Student: The target is the pentacotripeptide-repeat region of a PRORP domain-containing protein from Selaginella moellendorffii: MPQHSTVAYRALLSFFAKANRMHEAQYLFHNMPEWDLVSWNTLLLAYAQDGQGLRAVRLLNELSLVEMPDEISFVSILLVCNHLGNVMDACSNFCSVTNDYGLKRIIRHYSCMVDVFGRAGYLDLAEYLIDVMPFVPEPWIKV

The starting antibody Fv is: VH: EVQLQESGPSLVKPSQTLSLTCSVTGDSVTSNAWSWIRKFPGNKLEYMGYILPSGFTVYHPSLKSRISITRDTSKNQYYLQLNSVTTEDTATYYCASAKGDVWGAGTTVTVSS VL: DIVLTQSPATLSVTPGDSVSLSCRASQSIEKKLHWYQQKSHESPRLLIKYASILHSGIPSRFSGSGSGTDFTLSINSVETEDFGMYFCQQRKGKLFTFGGGTKLEIK

Structure prediction before any mutation:
């Protein structure tokens, strides 16, 4: 039953990723019978949170070659850019959400970019983005 | 513009290894996912497999014991190796991007004694 | 394994007719279906991405619809250059397998 197998693999992938057992998560991912965006985004986020930014960037590139990203994929991509301090890639991916993929930007895209600008020292840009975003800023969005 | 060109033998004997080369221009062989696809007599297409930028490969389950997809960064080429061929492996072989937006012209390979 | 069944196997039409080609998946593949055209002595050409997105450079007389298990490629006013084979391809699995094809031929 591939459908049940896929659900089991996703549950195990999430378990190993949250437990910071990245070798097991990577092995499981490669042996999954099917890949879906949940699986890609789980592993992508885990690499970003484990400080393996180069692997996260490589995984981002591979995702885009075989799959149609969604809004959550872009949250993961922007989080990776933030961890790496890669402002140019963050800006490019933020623009791509609407310009290249026709997706609606969500508040998490904006909060990730605010953090990217803030951590890189572009405080005026971070404040500008808070002022122009089409959402009410959350109290936890930091400049 | 990305261009793909297949090269290799047009005739291979049964039990031998079929080796094909895809030359890539306009892109780096390590910057994209690259596939091999074949069309049998009777117009049936089979997706044989692909190689990701990471070097990880995905193969058709029926071919997994016989197939290898590899690449050479210095020549900007990627390769198909299919072991222990039979007459059922007679087909037109295509290299293509995994997205399917770029294809080579194809090369016809006959497996015959 | 995801099996794609294309029907009809052959469709004979006169230039100017509008046609629909069917692709049915053995299980839901959401909208993860591509359509390709292959004319005689040419390599396949990507027409439609993800069930309904027209690939760059493809004439607007081509369109795609469907999701889940049932998908349709439509050609509005067939032109003489449109005759050939049409293949659907699923993209839900790790390996992107093809349907058996539909031959569009002149009546």
């Amino acid at each position: 039953m591939p459908q049940h197998s896929t659900v089991a693999y996703r549950a195990l992938l999430s378990f190993f990723a949250k437990a910071n057992r990245m070798h097991e998560a990577q092995y499981l991912f490669h042996n999954m019978p099917e890949w879906d965006l949940v699986s890609w985004n789980t592993l992508l986020l885990a690499y970003a949170q484990d400080g393996q930014g180069l692997r996260a960037v490589r995984l981002l590139n591979e995702l885009s070659l075989v799959e149609m990203p969604d809004e959550i994929s872009f949250v993961s991509i922007l989080l990776v850019c933030n961890h790496l301090g890669n402002v140019m890639d963050a800006c490019s991916n933020f623009c791509s959400v609407t310009n290249d993929y026709g997706l609606k930007r969500i508040i998490r895209h904006y909060s990730c970019m605010v953090d990217v600008f803030g951590r890189a020292g572009y405080l005026d840009l971070a404040e500008y983005l808070i002022d122009v975003m089409p959402f009410v800023p959350e109290p936890w969005i930091k400049v | 513009e990305v261009q793909l060109q297949e090269s290799g033998p047009s005739l291979v004997k049964p039990s031998q290894t079929l080796s094909l080369t895809c030359s890539v221009t306009g892109d780096s062989v390590t910057s994209n996912a690259w596939s091999w696809i074949r069309k049998f007599p009777g117009n049936k297409l089979e997706y044989m497999g692909y190689i990701l930028p990471s070097g990880f490969t995905v193969y058709h389950p029926s071919l997994k014991s016989r197939i290898s997809i590899t690449r050479d960064t210095s020549k900007n080429q990627y390769y198909l190796q299919l072991n222990s061929v039979t007459t059922e492996d007679t087909a037109t072989y295509y290299c293509a991007s995994a997205k399917g937006d770029v294809w080579g012209a194809g090369t016809t390979v006959t497996v015959s004694s | 394994d995801i099996v794609l069944t294309q029907s009809p196997a052959t469709l004979s039409v006169t230039p100017g007719d509008s046609v629909s080609l069917s692709c049915r998946a053995s299980q839901s593949i959401e909208k993860k279906l591509h359509w390709y055209q292959q004319k005689s002595h040419e390599s396949p050409r990507l027409l439609i991405k993800y069930a309904s997105i027209l690939h760059s450079g493809i004439p607007s007389r081509f369109s795609g619809s469907g999701s889940g298990t049932d998908f349709t490629l439509s050609i509005n006013s067939v032109e003489t250059e449109d005759f050939g084979m049409y293949f659907c391809q699923q993209r839900k699995g790790k390996l992107f397998t093809f349907g058996g094809g539909t031959k569009l031929e002149i009546k």

Tutor: All structures and binding outcomes here are computational estimates, and none has been measured.

Student: With H: and L: marking the sequentially numbered heavy and light chains, and target residues unprefixed, what does H:L52P + H:F56L do?

Tutor: The calculation strongly disfavors it. In the starting CDR-H2, H:L52 rests against W35 and E62, and H:F56 against H30 and W35. The variant has no reliable pose, perhaps because both substitutions shrink the cover over W35 while proline also constrains the loop.

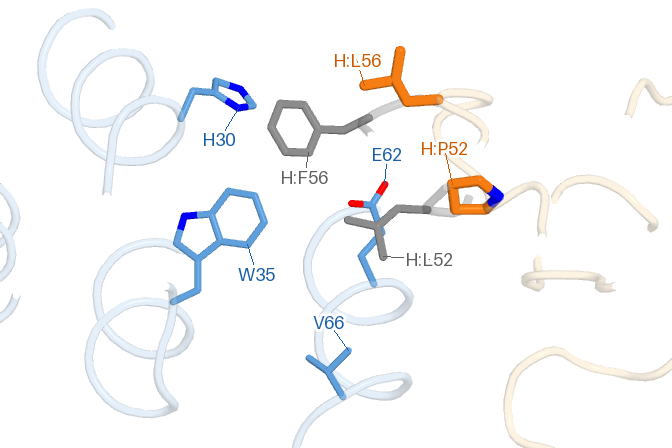
H:L52P + H:F56L near H30, W35, E62 and V66, with old side chains gray, new ones orange and target residues blue. Dashes in these pictures mark polar contacts in a single prediction; a bond that most other predictions lack is treated as absent in the text.

Student: What about H:A98L + L:K32Q?

Tutor: This pair is favored and becomes the working design. In CDR-H3, H:A98 has no steady contact, whereas leucine reaches L65 and V66. In CDR-L1, glutamine gives up a salt bridge to E67 and only grazes M68, while L:Y50 loses its hydrogen bond to the M68 backbone. The added hydrophobic packing plausibly outweighs those losses.

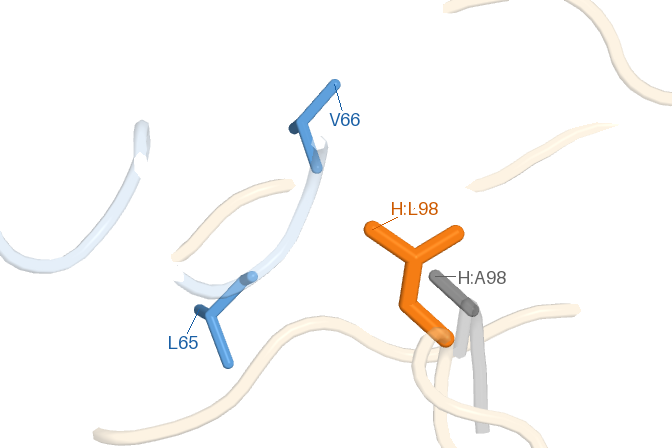
H:A98L beside L65 and V66.

Student: And H:F56I + L:I53V?

Tutor: The calculation sees no real difference, so the working design stays. Isoleucine keeps phenylalanine's contacts with H30 and W35, suggesting that a ring is not essential there. In CDR-L2, valine loses only a marginal contact with M68.

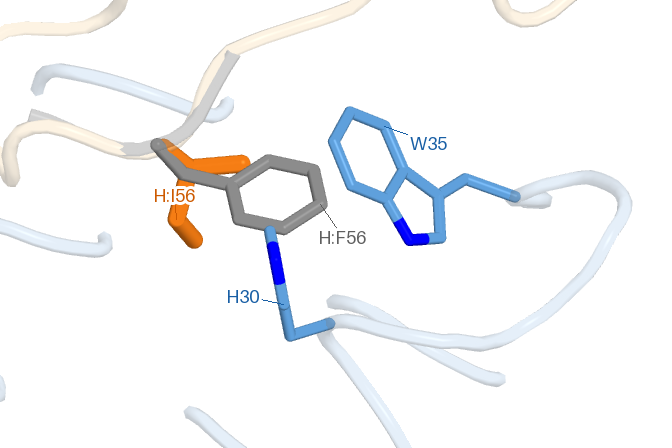
H:F56I beside H30 and W35.

Student: How does H:P53Q + L:Y50L fare?

Tutor: It is heavily disfavored. Glutamine hydrogen-bonds to N61 and, through its backbone, to E62, but loses proline's contact with L65. Leucine keeps tyrosine's contact with M68 but not E67. H:A33 also leaves L65, and H:F56 leaves W35, so the new bonds apparently cannot repay the lost packing.

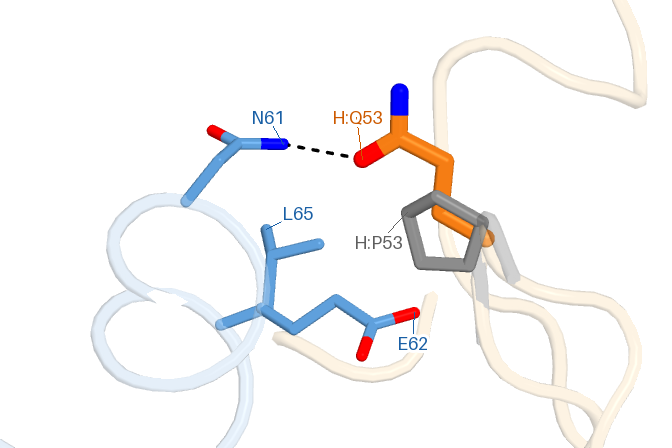
H:P53Q with N61, E62 and L65.

Student: What happens with H:N32Y + H:L98F?

Tutor: The calculation goes firmly against it and finds no dependable pose. H:N32 in CDR-H1 only brushes L65, while H:L98 fits against L65 and V66. Two added rings may crowd that patch.

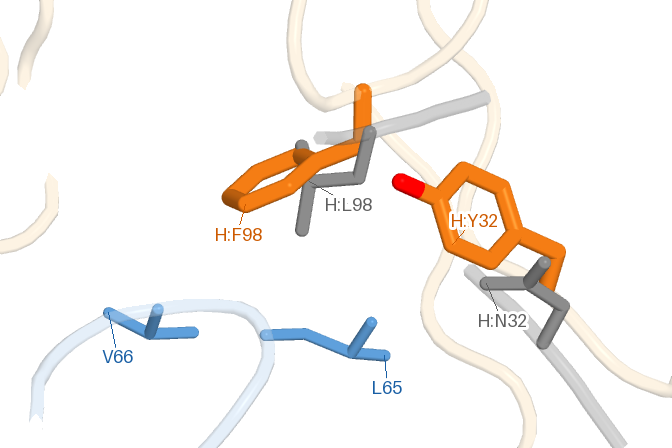
H:N32Y + H:L98F near L65 and V66.

Student: And H:P53D + H:L98Y?

Tutor: This is strongly disfavored, with no trustworthy placement. Proline lies against E62 and L65, so aspartate could bring a negative charge beside the glutamate. Tyrosine may also be too bulky for leucine's place on L65 and V66.

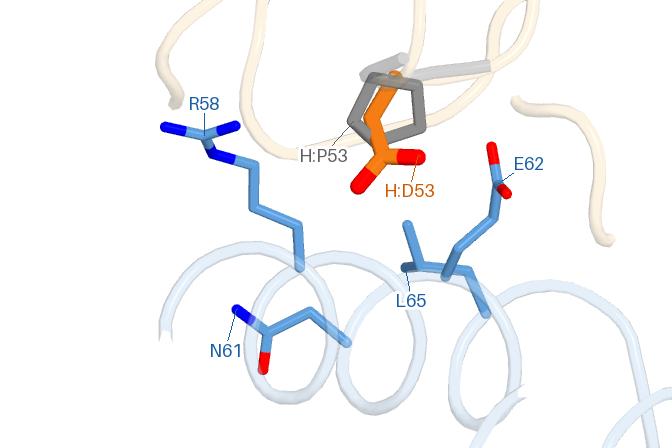
H:P53D with R58, N61, E62 and L65.

Student: What does L:G93P + L:K94A do in CDR-L3?

Tutor: It is disfavored. Glycine merely skims E34, while proline reaches W35, V66 and E67. Alanine, however, keeps only the W35 contact, losing lysine's packing on E34 and its hydrogen bonds to the H30 and M32 backbones. Those anchors may matter more than the added surface.

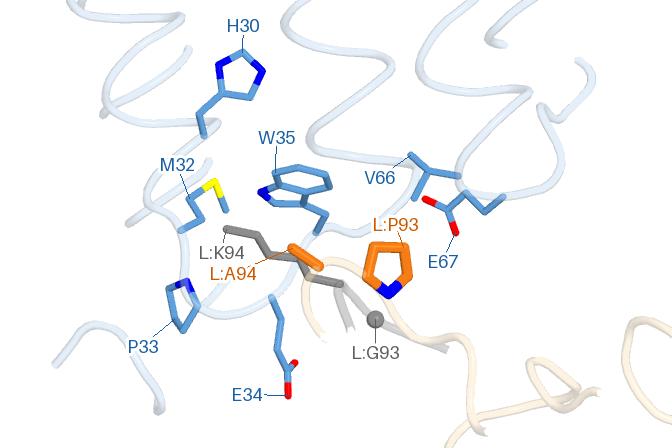
L:G93P + L:K94A with H30, M32, P33, E34, W35, V66 and E67.

Student: How about H:S54Y + L:G93N?

Tutor: The calculation disfavors it. H:S54 hydrogen-bonds to E62 through both side chain and backbone. Tyrosine keeps only the backbone bond and leans on R58 and E62, while asparagine makes fuller contact with E34 than glycine does. Losing serine's well-placed hydroxyl is a plausible cost.

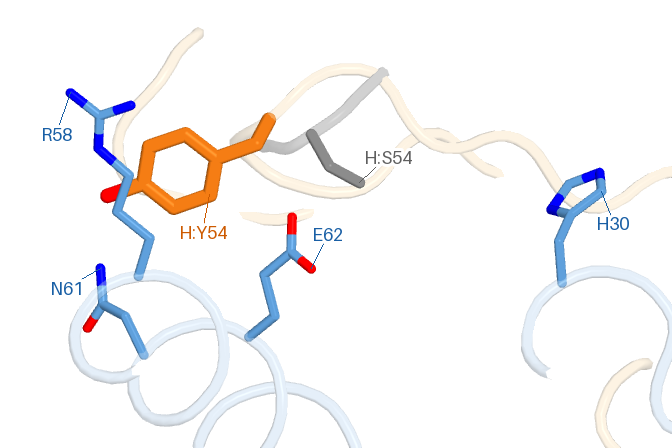
H:S54Y with H30, R58, N61 and E62.

Student: And H:N32V + H:S54Y?

Tutor: That combination is sharply disfavored, and its pose is unresolved. It removes the serine that grips E62 and puts a branched residue at the edge of L65. Valine might disturb CDR-H1, but there are no new contacts to check that against.

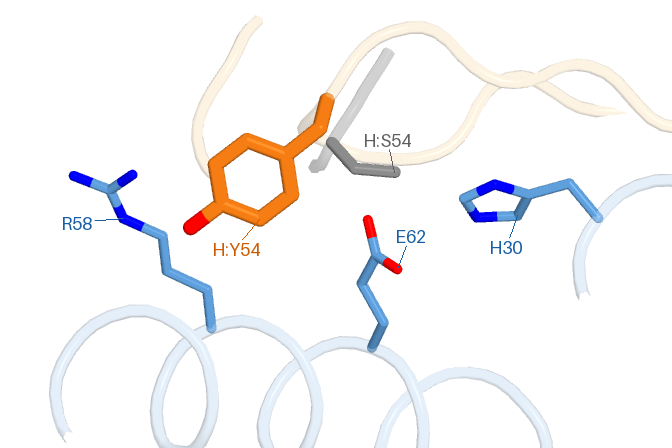
H:S54Y near H30, R58 and E62.

Student: What comes of H:P53Y + L:K94A?

Tutor: The calculation strongly disfavors it and settles on no clear pose. Tyrosine may not fit where proline meets E62 and L65, and alanine cannot supply lysine's bonds to the H30 and M32 backbones.

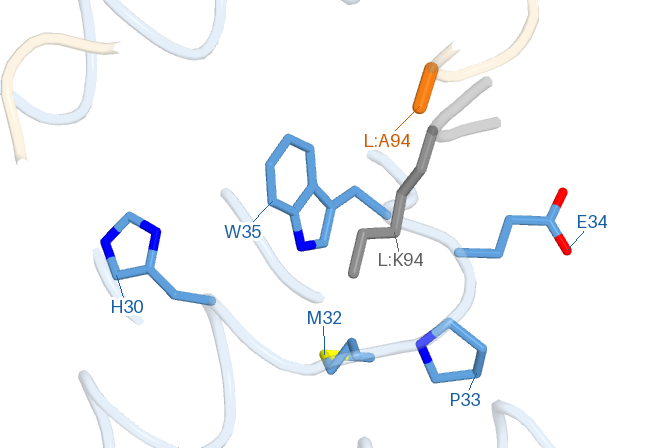
L:K94A near H30, M32, P33, E34 and W35.

Student: What about H:A33G + H:L52F?

Tutor: It is favored by the calculation and becomes the working design. Phenylalanine keeps leucine's contacts with W35 and E62 and adds W40 and V66. Glycine nearly gives up alanine's contact with L65, and L:E30 comes close to the like-charged E67. The ring's wider hydrophobic reach probably compensates, perhaps with glycine making room, though neither substitution is tested alone.

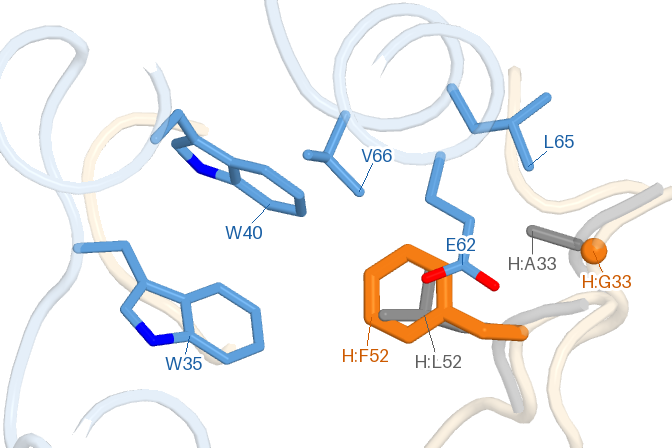
H:A33G + H:L52F with W35, W40, E62, L65 and V66.

Student: How does H:F56H + H:L98F turn out?

Tutor: It is strongly disfavored. Histidine still meets H30 and W35, and phenylalanine still meets L65 and V66. Elsewhere, H:F52 loses W40 and H:V58 loses W35, although L:E30 moves away from E67. A bulkier H:98 or a more polar H:56 may unsettle the packing around the tryptophans.

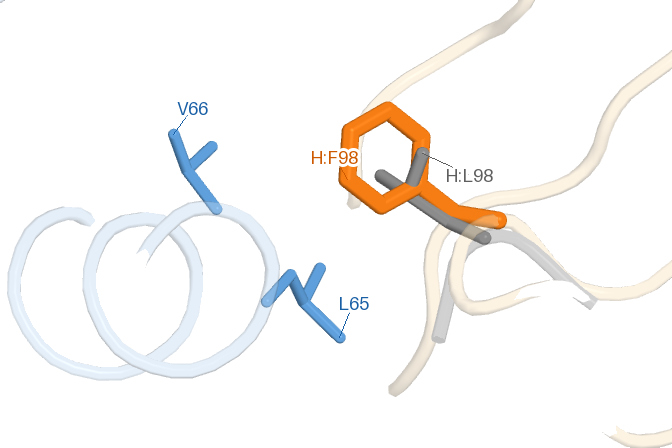
H:L98F beside L65 and V66.

Student: And H:K99R + L:Y50S?

Tutor: The calculation is indifferent, and neither substitution is kept. In CDR-H3, arginine retains lysine's packing on L65 and adds hydrogen bonds to the side chain and backbone of S64. Serine loses tyrosine's packing on E67 and hardly reaches M68. The gain and loss may cancel.

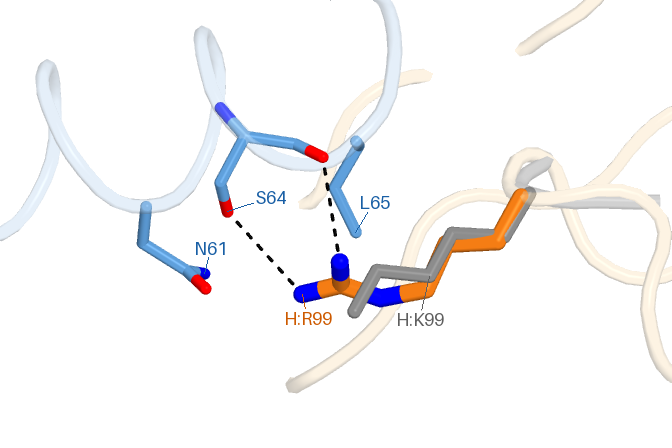
H:K99R with N61, S64 and L65.

Student: What does H:S54Y + L:G93A give?

Tutor: A disfavored variant. Tyrosine lies against R58 and E62 but makes neither of serine's hydrogen bonds, and alanine loses glycine's faint contact with E34. H:P53 slips off E62 too. L:E30 leaves E67, but that relief seemingly does not offset the looser hold on E62.

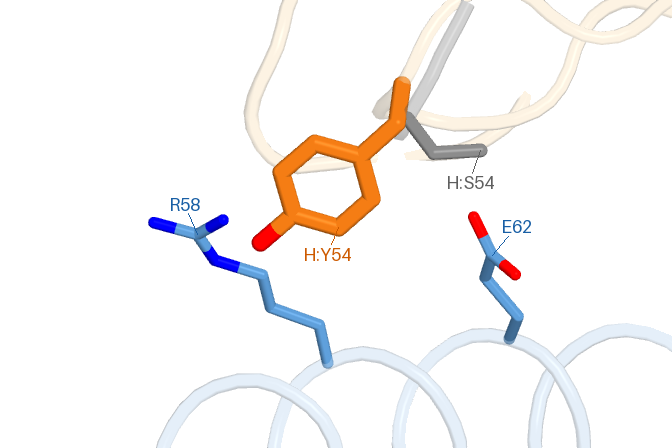
H:S54Y beside R58 and E62.

Student: How about L:Q32K + L:H55E?

Tutor: It comes out about level, so the working design stands. In that design L:Q32 now packs against E67 and hydrogen-bonds to it, and lysine restores the salt bridge instead. L:55 in CDR-L2 has no steady contact either way. L:Y50 gains a bond to the E67 backbone and L:E30 moves away, but H:V58 loses W35 and L:K94 loses a backbone bond to E34. These shifts may balance.

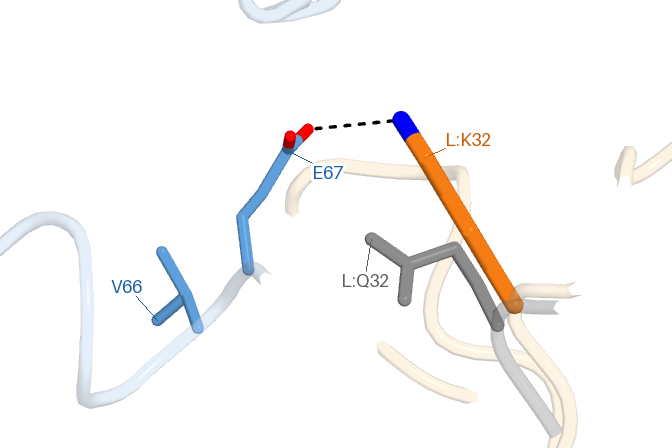
L:Q32K with V66 and E67.

Student: And H:F52E + L:F96H?

Tutor: The calculation heavily disfavors it, leaving no credible pose. Glutamate replaces the ring touching W35, W40, E62 and V66, probably putting charge in a hydrophobic site beside another acid. Histidine also makes CDR-L3 more polar where L:F96 meets V66.

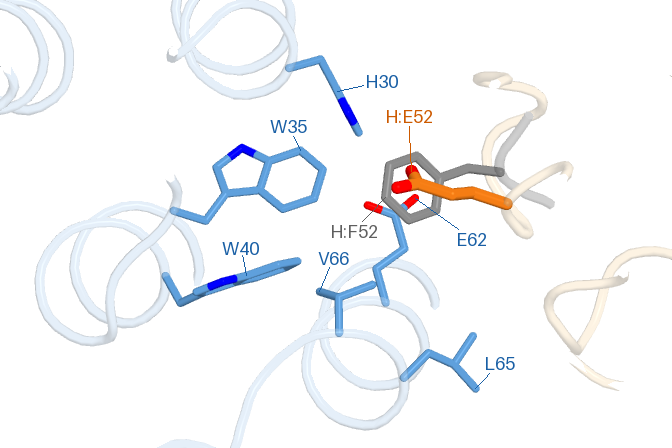
H:F52E with H30, W35, W40, E62, L65 and V66.

Student: What about H:F52Y + L:R91T?

Tutor: It is strongly disfavored and cannot be placed with confidence. Tyrosine's hydroxyl may not fit where phenylalanine sits among W35, W40, E62 and V66. Threonine is probably too short to keep the hydrogen bond from L:R91 in CDR-L3 to the L65 backbone. Either could be responsible.

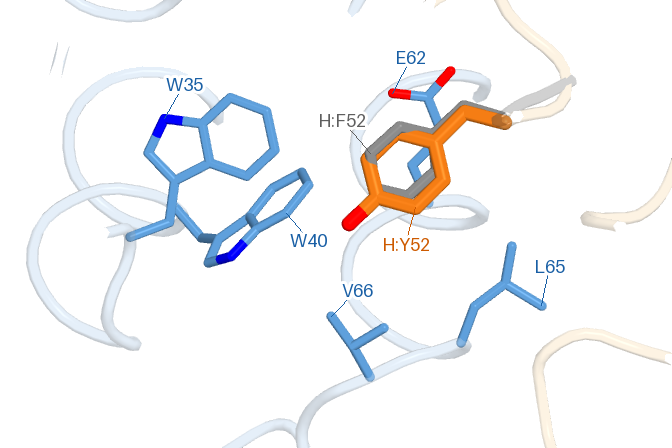
H:F52Y with W35, W40, E62, L65 and V66.

Student: Which design is best overall?

Tutor: The one carrying H:A33G + H:L52F + H:A98L + L:K32Q. The calculation strongly favors it over the start, with moderate confidence in the predicted interface. Its sequence is: VH: EVQLQESGPSLVKPSQTLSLTCSVTGDSVTSNGWSWIRKFPGNKLEYMGYIFPSGFTVYHPSLKSRISITRDTSKNQYYLQLNSVTTEDTATYYCASLKGDVWGAGTTVTVSS VL: DIVLTQSPATLSVTPGDSVSLSCRASQSIEKQLHWYQQKSHESPRLLIKYASILHSGIPSRFSGSGSGTDFTLSINSVETEDFGMYFCQQRKGKLFTFGGGTKLEIK

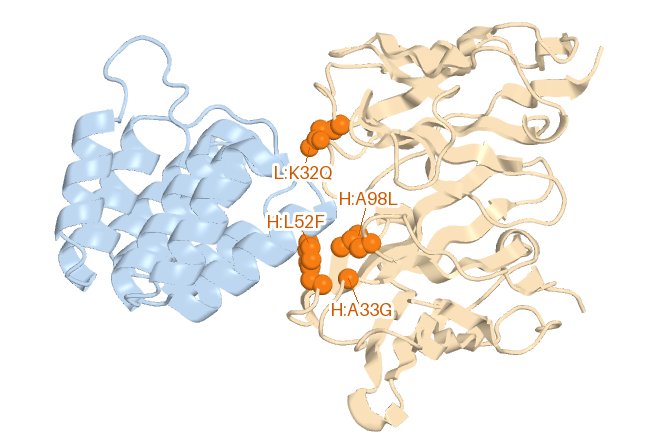
The whole final complex, with the target pale blue, the binder pale orange and side chains that differ from the start as orange spheres.

Student: So what does this target want from a binder?

Tutor: The predictions favor well-fitted hydrophobic cover over W35, W40, L65 and V66. That means phenylalanine at H:52, alongside glycine at H:33, with leucine at H:98 and compact proline at H:53. H:Y50 and L:F96 add packing on V66, H:V58 meets W35, and H:56 appears to accept phenylalanine or isoleucine.

Around that core, they favor precise hydrogen bonds: serine at H:54 to E62, lysine at L:94 to the H30 and M32 backbones, and arginine at L:91 to the L65 backbone. The edge around S64, E67 and M68 looks more forgiving, with glutamine or lysine at L:32 both able to engage E67.

The predictions argue against aromatic rings at H:98, tyrosine at H:54, alanine at L:94, replacing H:P53, and proline or polar groups at H:52. Since every substitution comes paired with another, these preferences are inferences, firmest where the same change is disfavored with different partners.